# Mutating a nanobody against an Enterococcus fibronectin type III-like domain

The surface covered by the binder is made mostly of strands, with adjoining loops and a little helix, and mixes charged and hydrophobic side chains. It belongs to a fibronectin type III-like domain-containing protein from Enterococcus. All structures and binding outcomes here are computer predictions, and none comes from an experiment.

Target sequence: MSYTTFSMSPISIKEKGKNCLKVTTTVSNKGSRDGYEVVQLYIGAQYGRYIRPTKDLVAYKKVFVKSGDSVTVSFELTNKDFKYYDEEFNEIIDDGAYWIMVGNDSSQALTNKEEIEVRINE

Starting nanobody (VHH): QVQLVESGGGLVQAGGSLRLSCAASGINIKYRHMAWYRQDPGKQRALVARIESDGSTEYDDSVKGRFTISRDNAKNTVHLQMNSLKPEDTAVYYCNARALLSGRDYWGQGTQVTVSS

Computed backbone of the complex, before any changes:
């Protein structure tokens, strides 16, 4: 927990090229002190052929935000960020719905999420 | 499973207007660019208009100022308003979507637009 109060905007998601999603949020320092916020990006598969974590941390960025200021934070996701393993340790990706979630910890991220559809397999 | 269905094509006199629609199912259009292409007999499909998820647009030079692409994310539809139509606009028009993270293209069945002189 920081010594100041931060807020995050709802995430926005934009396709960027064939194999890239850009996930963006704005971090605002609502408190009276300058400080750092750790912005964390999680994905969560809503379906899986095999056992996998329900929520995976895939990236984070530590950003400095002056009191009263805002900073835009972006992440890029590729299909590699959606990989997990079958029972024979082959890398696989499930088609289906996923949550994309951003917050300053795993709990806050659950409240700042968007659903996407991934269709990689034929 | 993924389906794009075009409608609104037909026969129209030069100078007239048509509005094409593309209804998408099996994908959610709100996070991806959508596009219209057209194909003359014996030629490859050519881009007519593209609209990004943020609403920004790109047009082929031959249609700028006459055609407008738009999206309605709530209805999962994309439209192409075609004004001041010319005989050169005669073609089969296809709706296009790209699968997220794979770059695979989805295409509709096409809708015929015929502009008579």
């Amino acid at each position: 927990m920081s010594y100041t109060t931060f807020s995050m905007s709802p995430i926005s998601i934009k396709e960027k090229g064939k194999n890239c999603l850009k996930v963006t949020t704005t971090v605002s320092n609502k408190g009276s002190r300058d400080g750092y916020e750790v912005v964390q990006l999680y994905i969560g598969a809503q379906y899986g052929r095999y056992i996998r974590p329900t929520k995976d941390l895939v990236a984070y960025k530590k950003v400095f935000v002056k009191s009263g200021d805002s900073v835009t934070v972006s992440f890029e996701l590729t299909n590699k960020d959606f990989k997990y393993y079958d029972e024979e340790f082959n890398e696989i990706i499930d088609d289906g719905a996923y949550w994309i979630m951003v917050g300053n910890d795993s709990s806050q991220a659950l409240t700042n999420k968007e659903e996407i559809e991934v269709r990689i397999n034929e | 499973q993924v389906q794009l269905v075009e409608s609104g094509g037909g026969l129209v006199q030069a100078g007239g207007s048509l509005r094409l629609s593309c209804a998408a199912s099996g994908i959610n259009i709100k996070y991806r660019h959508m596009a219209w292409y057209r194909q003359d007999p014996g030629k490859q499909r050519a881009l007519v208009a593209r609209i990004e998820s943020d609403g920004s647009t790109e047009y082929d030079d031959s249609v700028k100022g006459r055609f407008t692409i738009s999206r309605d994310n709530a209805k999962n539809t994309v439209h192409l308003q075609m004004n001041s139509l010319k005989p050169e606009d005669t073609a089969v028009y296809y709706c296009n979507a790209r699968a997220l993270l794979s770059g695979r293209d989805y295409w509709g069945q096409g809708t015929q637009v015929t502009v008579s002189s």

Residues are numbered sequentially along each chain, without an antibody numbering scheme. Each step mutates the template, meaning the best binder so far, in its binding loops (CDRs).

Step 1. What does Tyr31Leu do in CDR1? Prediction: it scores below the template and is dropped. An aromatic ring gives way to a smaller aliphatic group, but neither binder docks reliably, so contacts cannot explain the result.

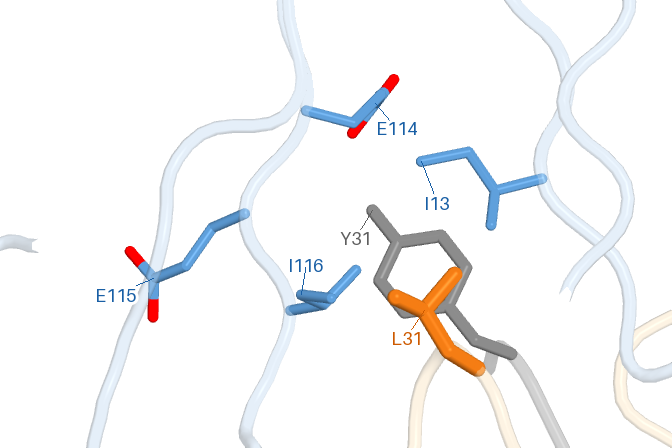
Tyr31Leu near target Ile13, Glu115 and Ile116, with the old side chain gray, the new one orange and target residues blue. The close-ups each come from a single predicted structure, whose polar contacts are dashed; the text counts only contacts that most of the models share.

Step 2. How does Gly103Arg fare in CDR3? Prediction: the effect is negative, and Gly103 stays. Arginine adds positive charge and restricts a flexible backbone, while the binder's placement remains uncertain.

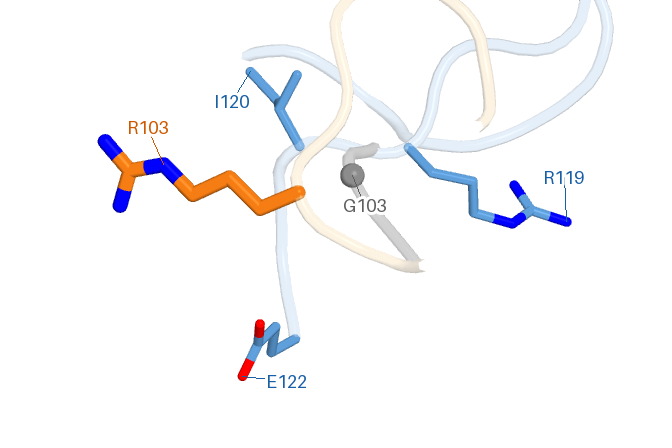
Gly103Arg near target Arg119, Ile120 and Glu122, with the old binder overlaid on the new pose.

Step 3. What follows from Arg104Tyr in CDR3? Prediction: it is about neutral, and the template is kept. Trading a charge for an aromatic ring leaves the docking unresolved.

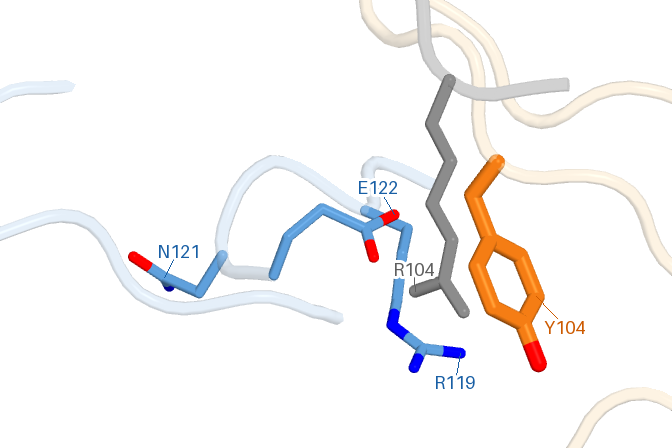
Arg104Tyr near target Arg119, Asn121 and Glu122.

Step 4. What about Asn28Asp + Leu100Phe? Prediction: the pair is inferior by the score and is discarded. CDR1 gains a negative charge and CDR3 a bulky ring. With no dependable model of the complex, neither can be singled out.

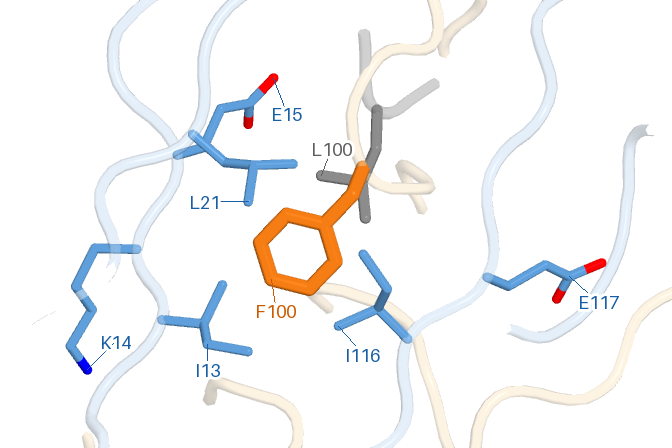
Leu100Phe near target Ile13, Glu15, Leu21 and Ile116.

Step 5. How does Gly26Glu + Leu101Glu compare? Prediction: this variant is expected to be a weaker binder and is set aside. CDR1 and CDR3 each acquire an acid, and CDR3 loses a hydrophobic side chain. There are no trustworthy contacts to interpret.

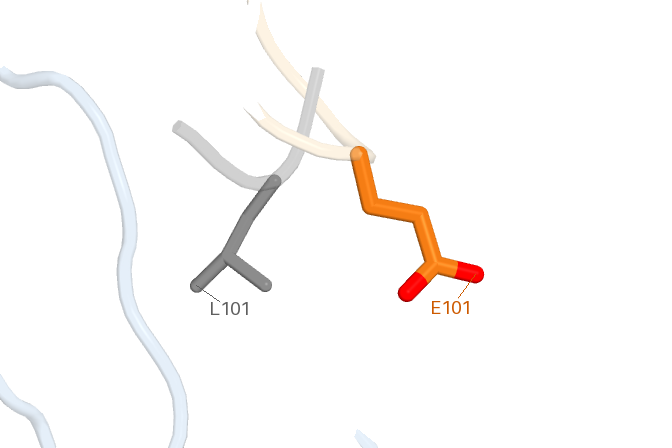
Leu101Glu, with the old binder overlaid on the new pose and no target residue near enough to draw.

Step 6. What is the effect of Tyr106His in CDR3? Prediction: it is harmful, so Tyr106 remains. Histidine has a shorter reach and lacks the hydroxyl, though the docking is too uncertain to show whether that matters.

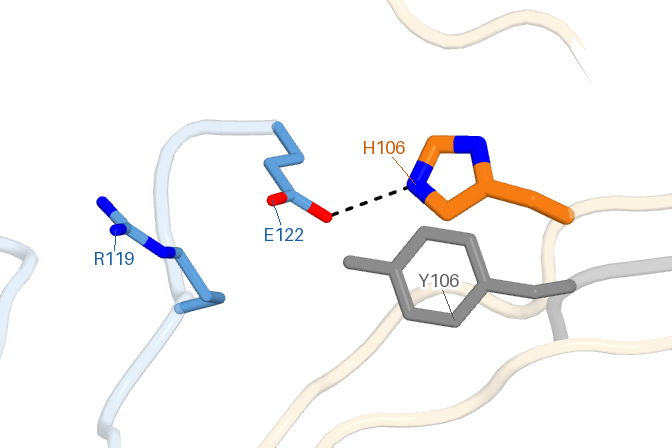
Tyr106His near target Arg119 and Glu122.

Step 7. How does Ala99Trp perform in CDR3? Prediction: it scores below the template and is not adopted. A methyl group becomes a large indole, again without a settled position on the target.

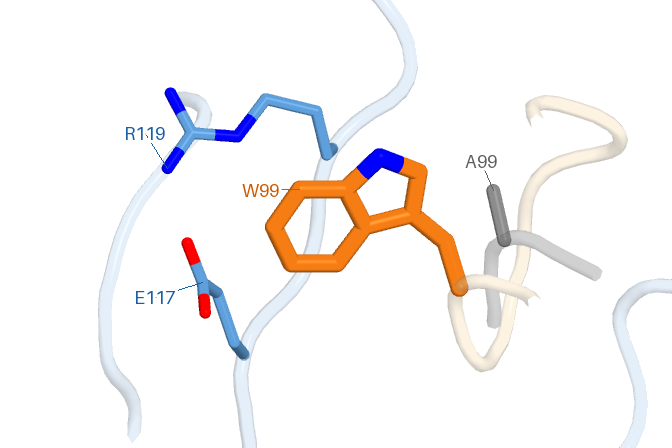
Ala99Trp near target Glu117 and Arg119.

Step 8. What happens with Leu101His in CDR3? Prediction: the effect is negative, and the starting sequence remains the template. A polar ring replaces a hydrophobic branch, but no reliable interface emerges to explain the drop.

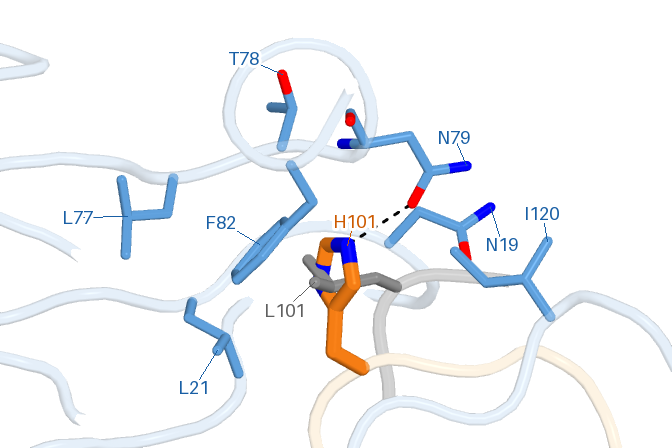
Leu101His near target Asn19, Leu21, Phe82 and Ile120.

Step 9. What comes of Arg32Trp + Gly103Arg? Prediction: the pair scores above the template and replaces it. The binder now docks credibly. Trp32 in CDR1 hydrogen-bonds to target Glu117 and rests against target Arg119, while Arg103 only grazes target Lys18.

Tryptophan plausibly suits this spot because it offers the glutamate a hydrogen-bond donor and the arginine a flat, uncharged face. Gly103Arg alone scores poorly in step 2, which points toward Trp32, but the two may act together.

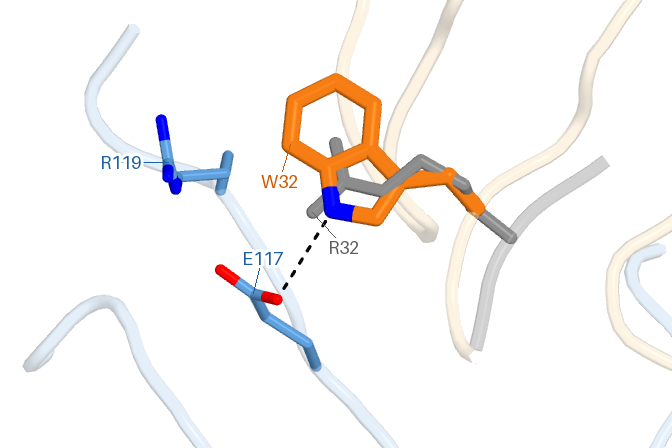
Arg32Trp near target Glu117 and Arg119, with the old binder overlaid on the new pose.

Step 10. What does Arg98Lys do in CDR3? Prediction: it is harmful, and Arg98 is retained. The arginine forms a salt bridge with target Glu15 and lies against target Lys18 despite their like charges. With lysine, the docking becomes uncertain. Positive charge alone seems insufficient, perhaps because the site needs arginine's reach and broad hydrogen-bonding tip.

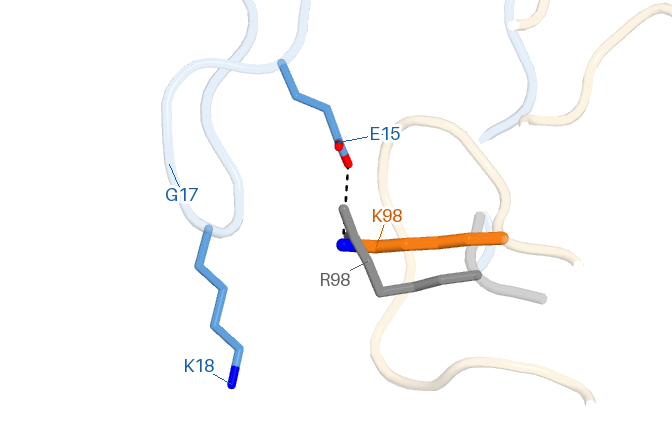
Arg98Lys near target Glu15, Gly17 and Lys18.

Step 11. How does Asn28Arg fare in CDR1? Prediction: it is superior by the score and joins the template. Asparagine only brushes target Glu117, whereas arginine makes salt bridges with both Glu115 and Glu117. A long, positive side chain appears to suit this acidic patch, outweighing the loss of packing between binder Asp54 and target Lys14.

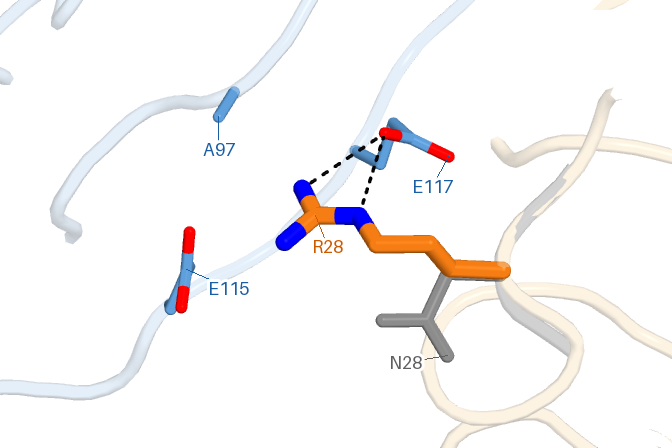
Asn28Arg near target Ala97, Glu115 and Glu117.

Step 12. What about Arg28Ile + Arg98Tyr? Prediction: the pair scores far below the template and is discarded. Neither new side chain can replace the arginines' salt bridges, from position 28 to target Glu115 and Glu117 and from position 98 to Glu15. The binder no longer docks reliably. Steps 10 and 11 suggest that both losses could matter.

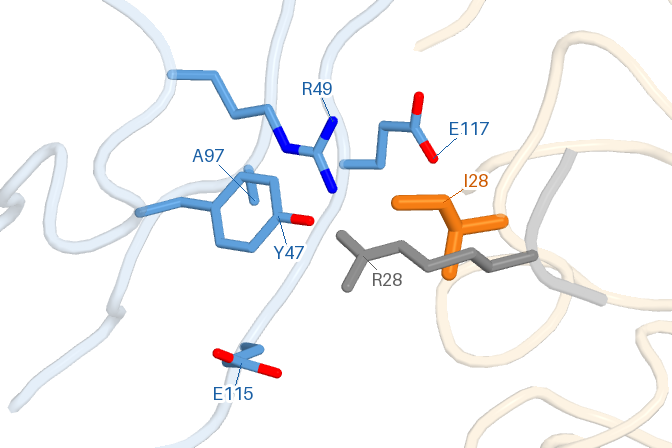
Arg28Ile near target Ala97, Glu115 and Glu117.

Step 13. What does Tyr31Leu do on the current template? Prediction: it is helpful and is carried forward. Tyrosine hydrogen-bonds to target Glu115 and contacts Glu115 and Glu117. Leucine gives up that bond, keeps the packing and also reaches target Ile116.

Nearby, binder Trp32 settles against Glu117 and binder Leu100 gains a backbone hydrogen bond to it, although Arg28 loses its salt bridge there. The smaller side chain may let the loops sit closer to the strand. The same mutation scores below the starting design in step 1, so its value depends on the rest of the binder.

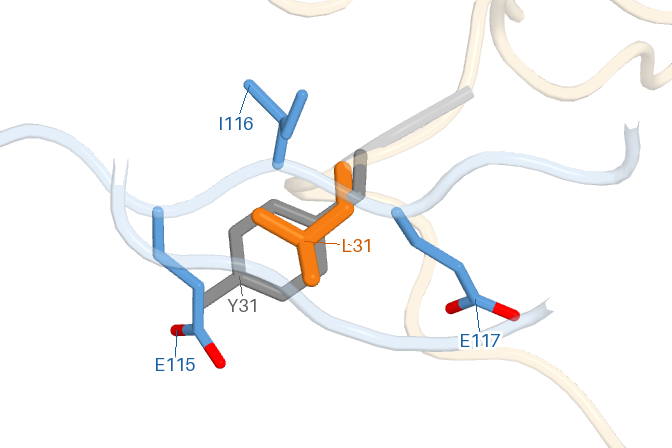
Tyr31Leu near target Glu115, Ile116 and Glu117.

Step 14. How does Ser102Trp + Arg103Asn compare in CDR3? Prediction: the effect is strongly negative, and the template stands. Ser102 lies against target Arg119, whereas Trp102 meets Glu15, Gly17, Lys18 and Asn19. Arg103 just reaches target Glu122, while Asn103 hydrogen-bonds to Lys18, Arg119 and Ile120.

Binder Leu101 gains backbone bonds too, but Trp32 loses its hydrogen bond to target Glu117 and Arg98 leaves Lys18. The loop may be rearranging unfavorably, though the contacts do not account for so large a drop or assign it to either mutation.

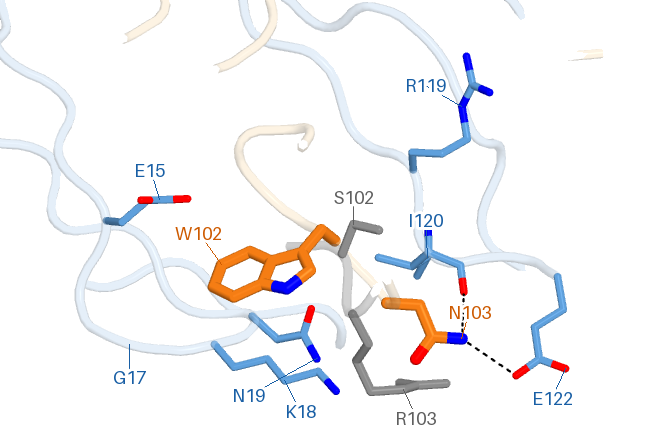
Ser102Trp + Arg103Asn near target Glu15, Lys18, Asn19, Arg119 and Ile120.

Step 15. What follows from Leu101Phe in CDR3? Prediction: the variant is expected to be a much weaker binder, so Leu101 stays. Leucine sits in a largely hydrophobic pocket formed by target Asn19, Cys20, Leu21, Phe82, Val118 and Ile120, and makes a backbone hydrogen bond to Glu15.

Phenylalanine occupies much the same pocket and reaches Thr78, but loses Ile120 and the Glu15 bond. Binder Leu31 also loses target Ile116 and Arg98 leaves Lys18, while Arg103 gains contacts from Arg119 to Glu122. The ring probably fits less well and shifts the binder, suggesting that shape matters alongside hydrophobicity.

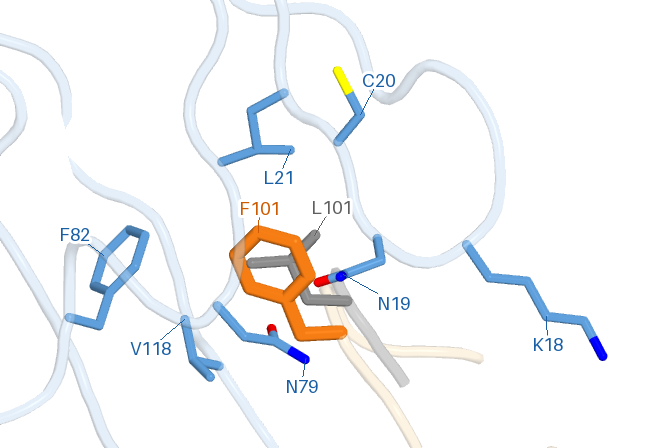
Leu101Phe near target Asn19, Cys20, Leu21, Phe82 and Val118.

Step 16. What is the effect of Ala99Trp + Leu101Gln in CDR3? Prediction: the pair is far inferior by the score and is dropped. In the template, Ala99 touches target Arg119 and Leu101 fills the pocket, but the variant has no dependable placement. Tryptophan may crowd the strand, and glutamine may be too polar for the pocket. Either fits steps 7 and 8, and their shares cannot be separated here.

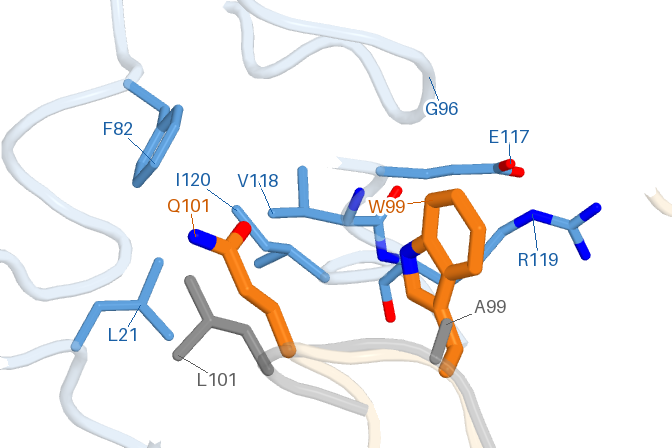
Ala99Trp + Leu101Gln near target Leu21, Phe82, Val118 and Arg119, with the variant overlaid on the earlier design's pose.

The best design overall comes from step 13 and carries Asn28Arg + Tyr31Leu + Arg32Trp + Gly103Arg. It scores far above the start, and its interface is modelled with confidence.

Final nanobody: QVQLVESGGGLVQAGGSLRLSCAASGIRIKLWHMAWYRQDPGKQRALVARIESDGSTEYDDSVKGRFTISRDNAKNTVHLQMNSLKPEDTAVYYCNARALLSRRDYWGQGTQVTVSS

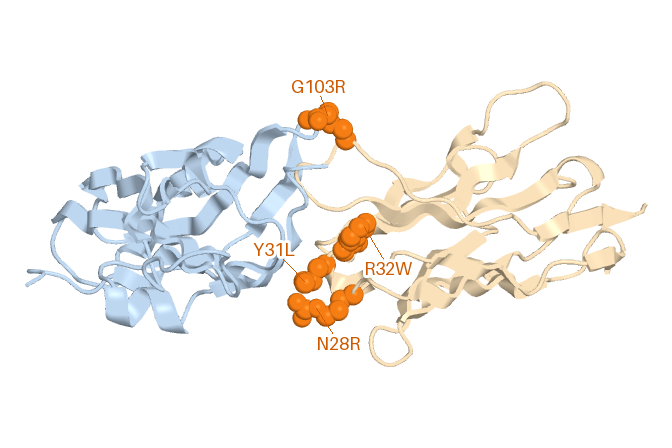
The final complex, with the target pale blue, the binder pale orange and side chains that differ from the start as orange spheres.

For this target, the predictions favor a CDR3 that places Leu101 in the pocket around target Leu21, Phe82 and Val118, with Leu100 pairing its backbone to target Glu117 and Arg119. They favor arginines at binder positions 28 and 98, facing target Glu115 and Glu15. Along the strand, they favor Leu31 against target Ile116, together with Trp32 across Glu117 and Arg119.

Other modelled contacts are less well tested. Binder Glu52, Asp54 and Ser56 engage target Lys14, His33 hydrogen-bonds to Glu15, and Arg104 and Tyr106 meet Glu122.

The predictions argue against polar, charged or aromatic replacements for Leu101, tryptophan at position 99, replacing Arg98 even with lysine, and combining Trp102 with Asn103.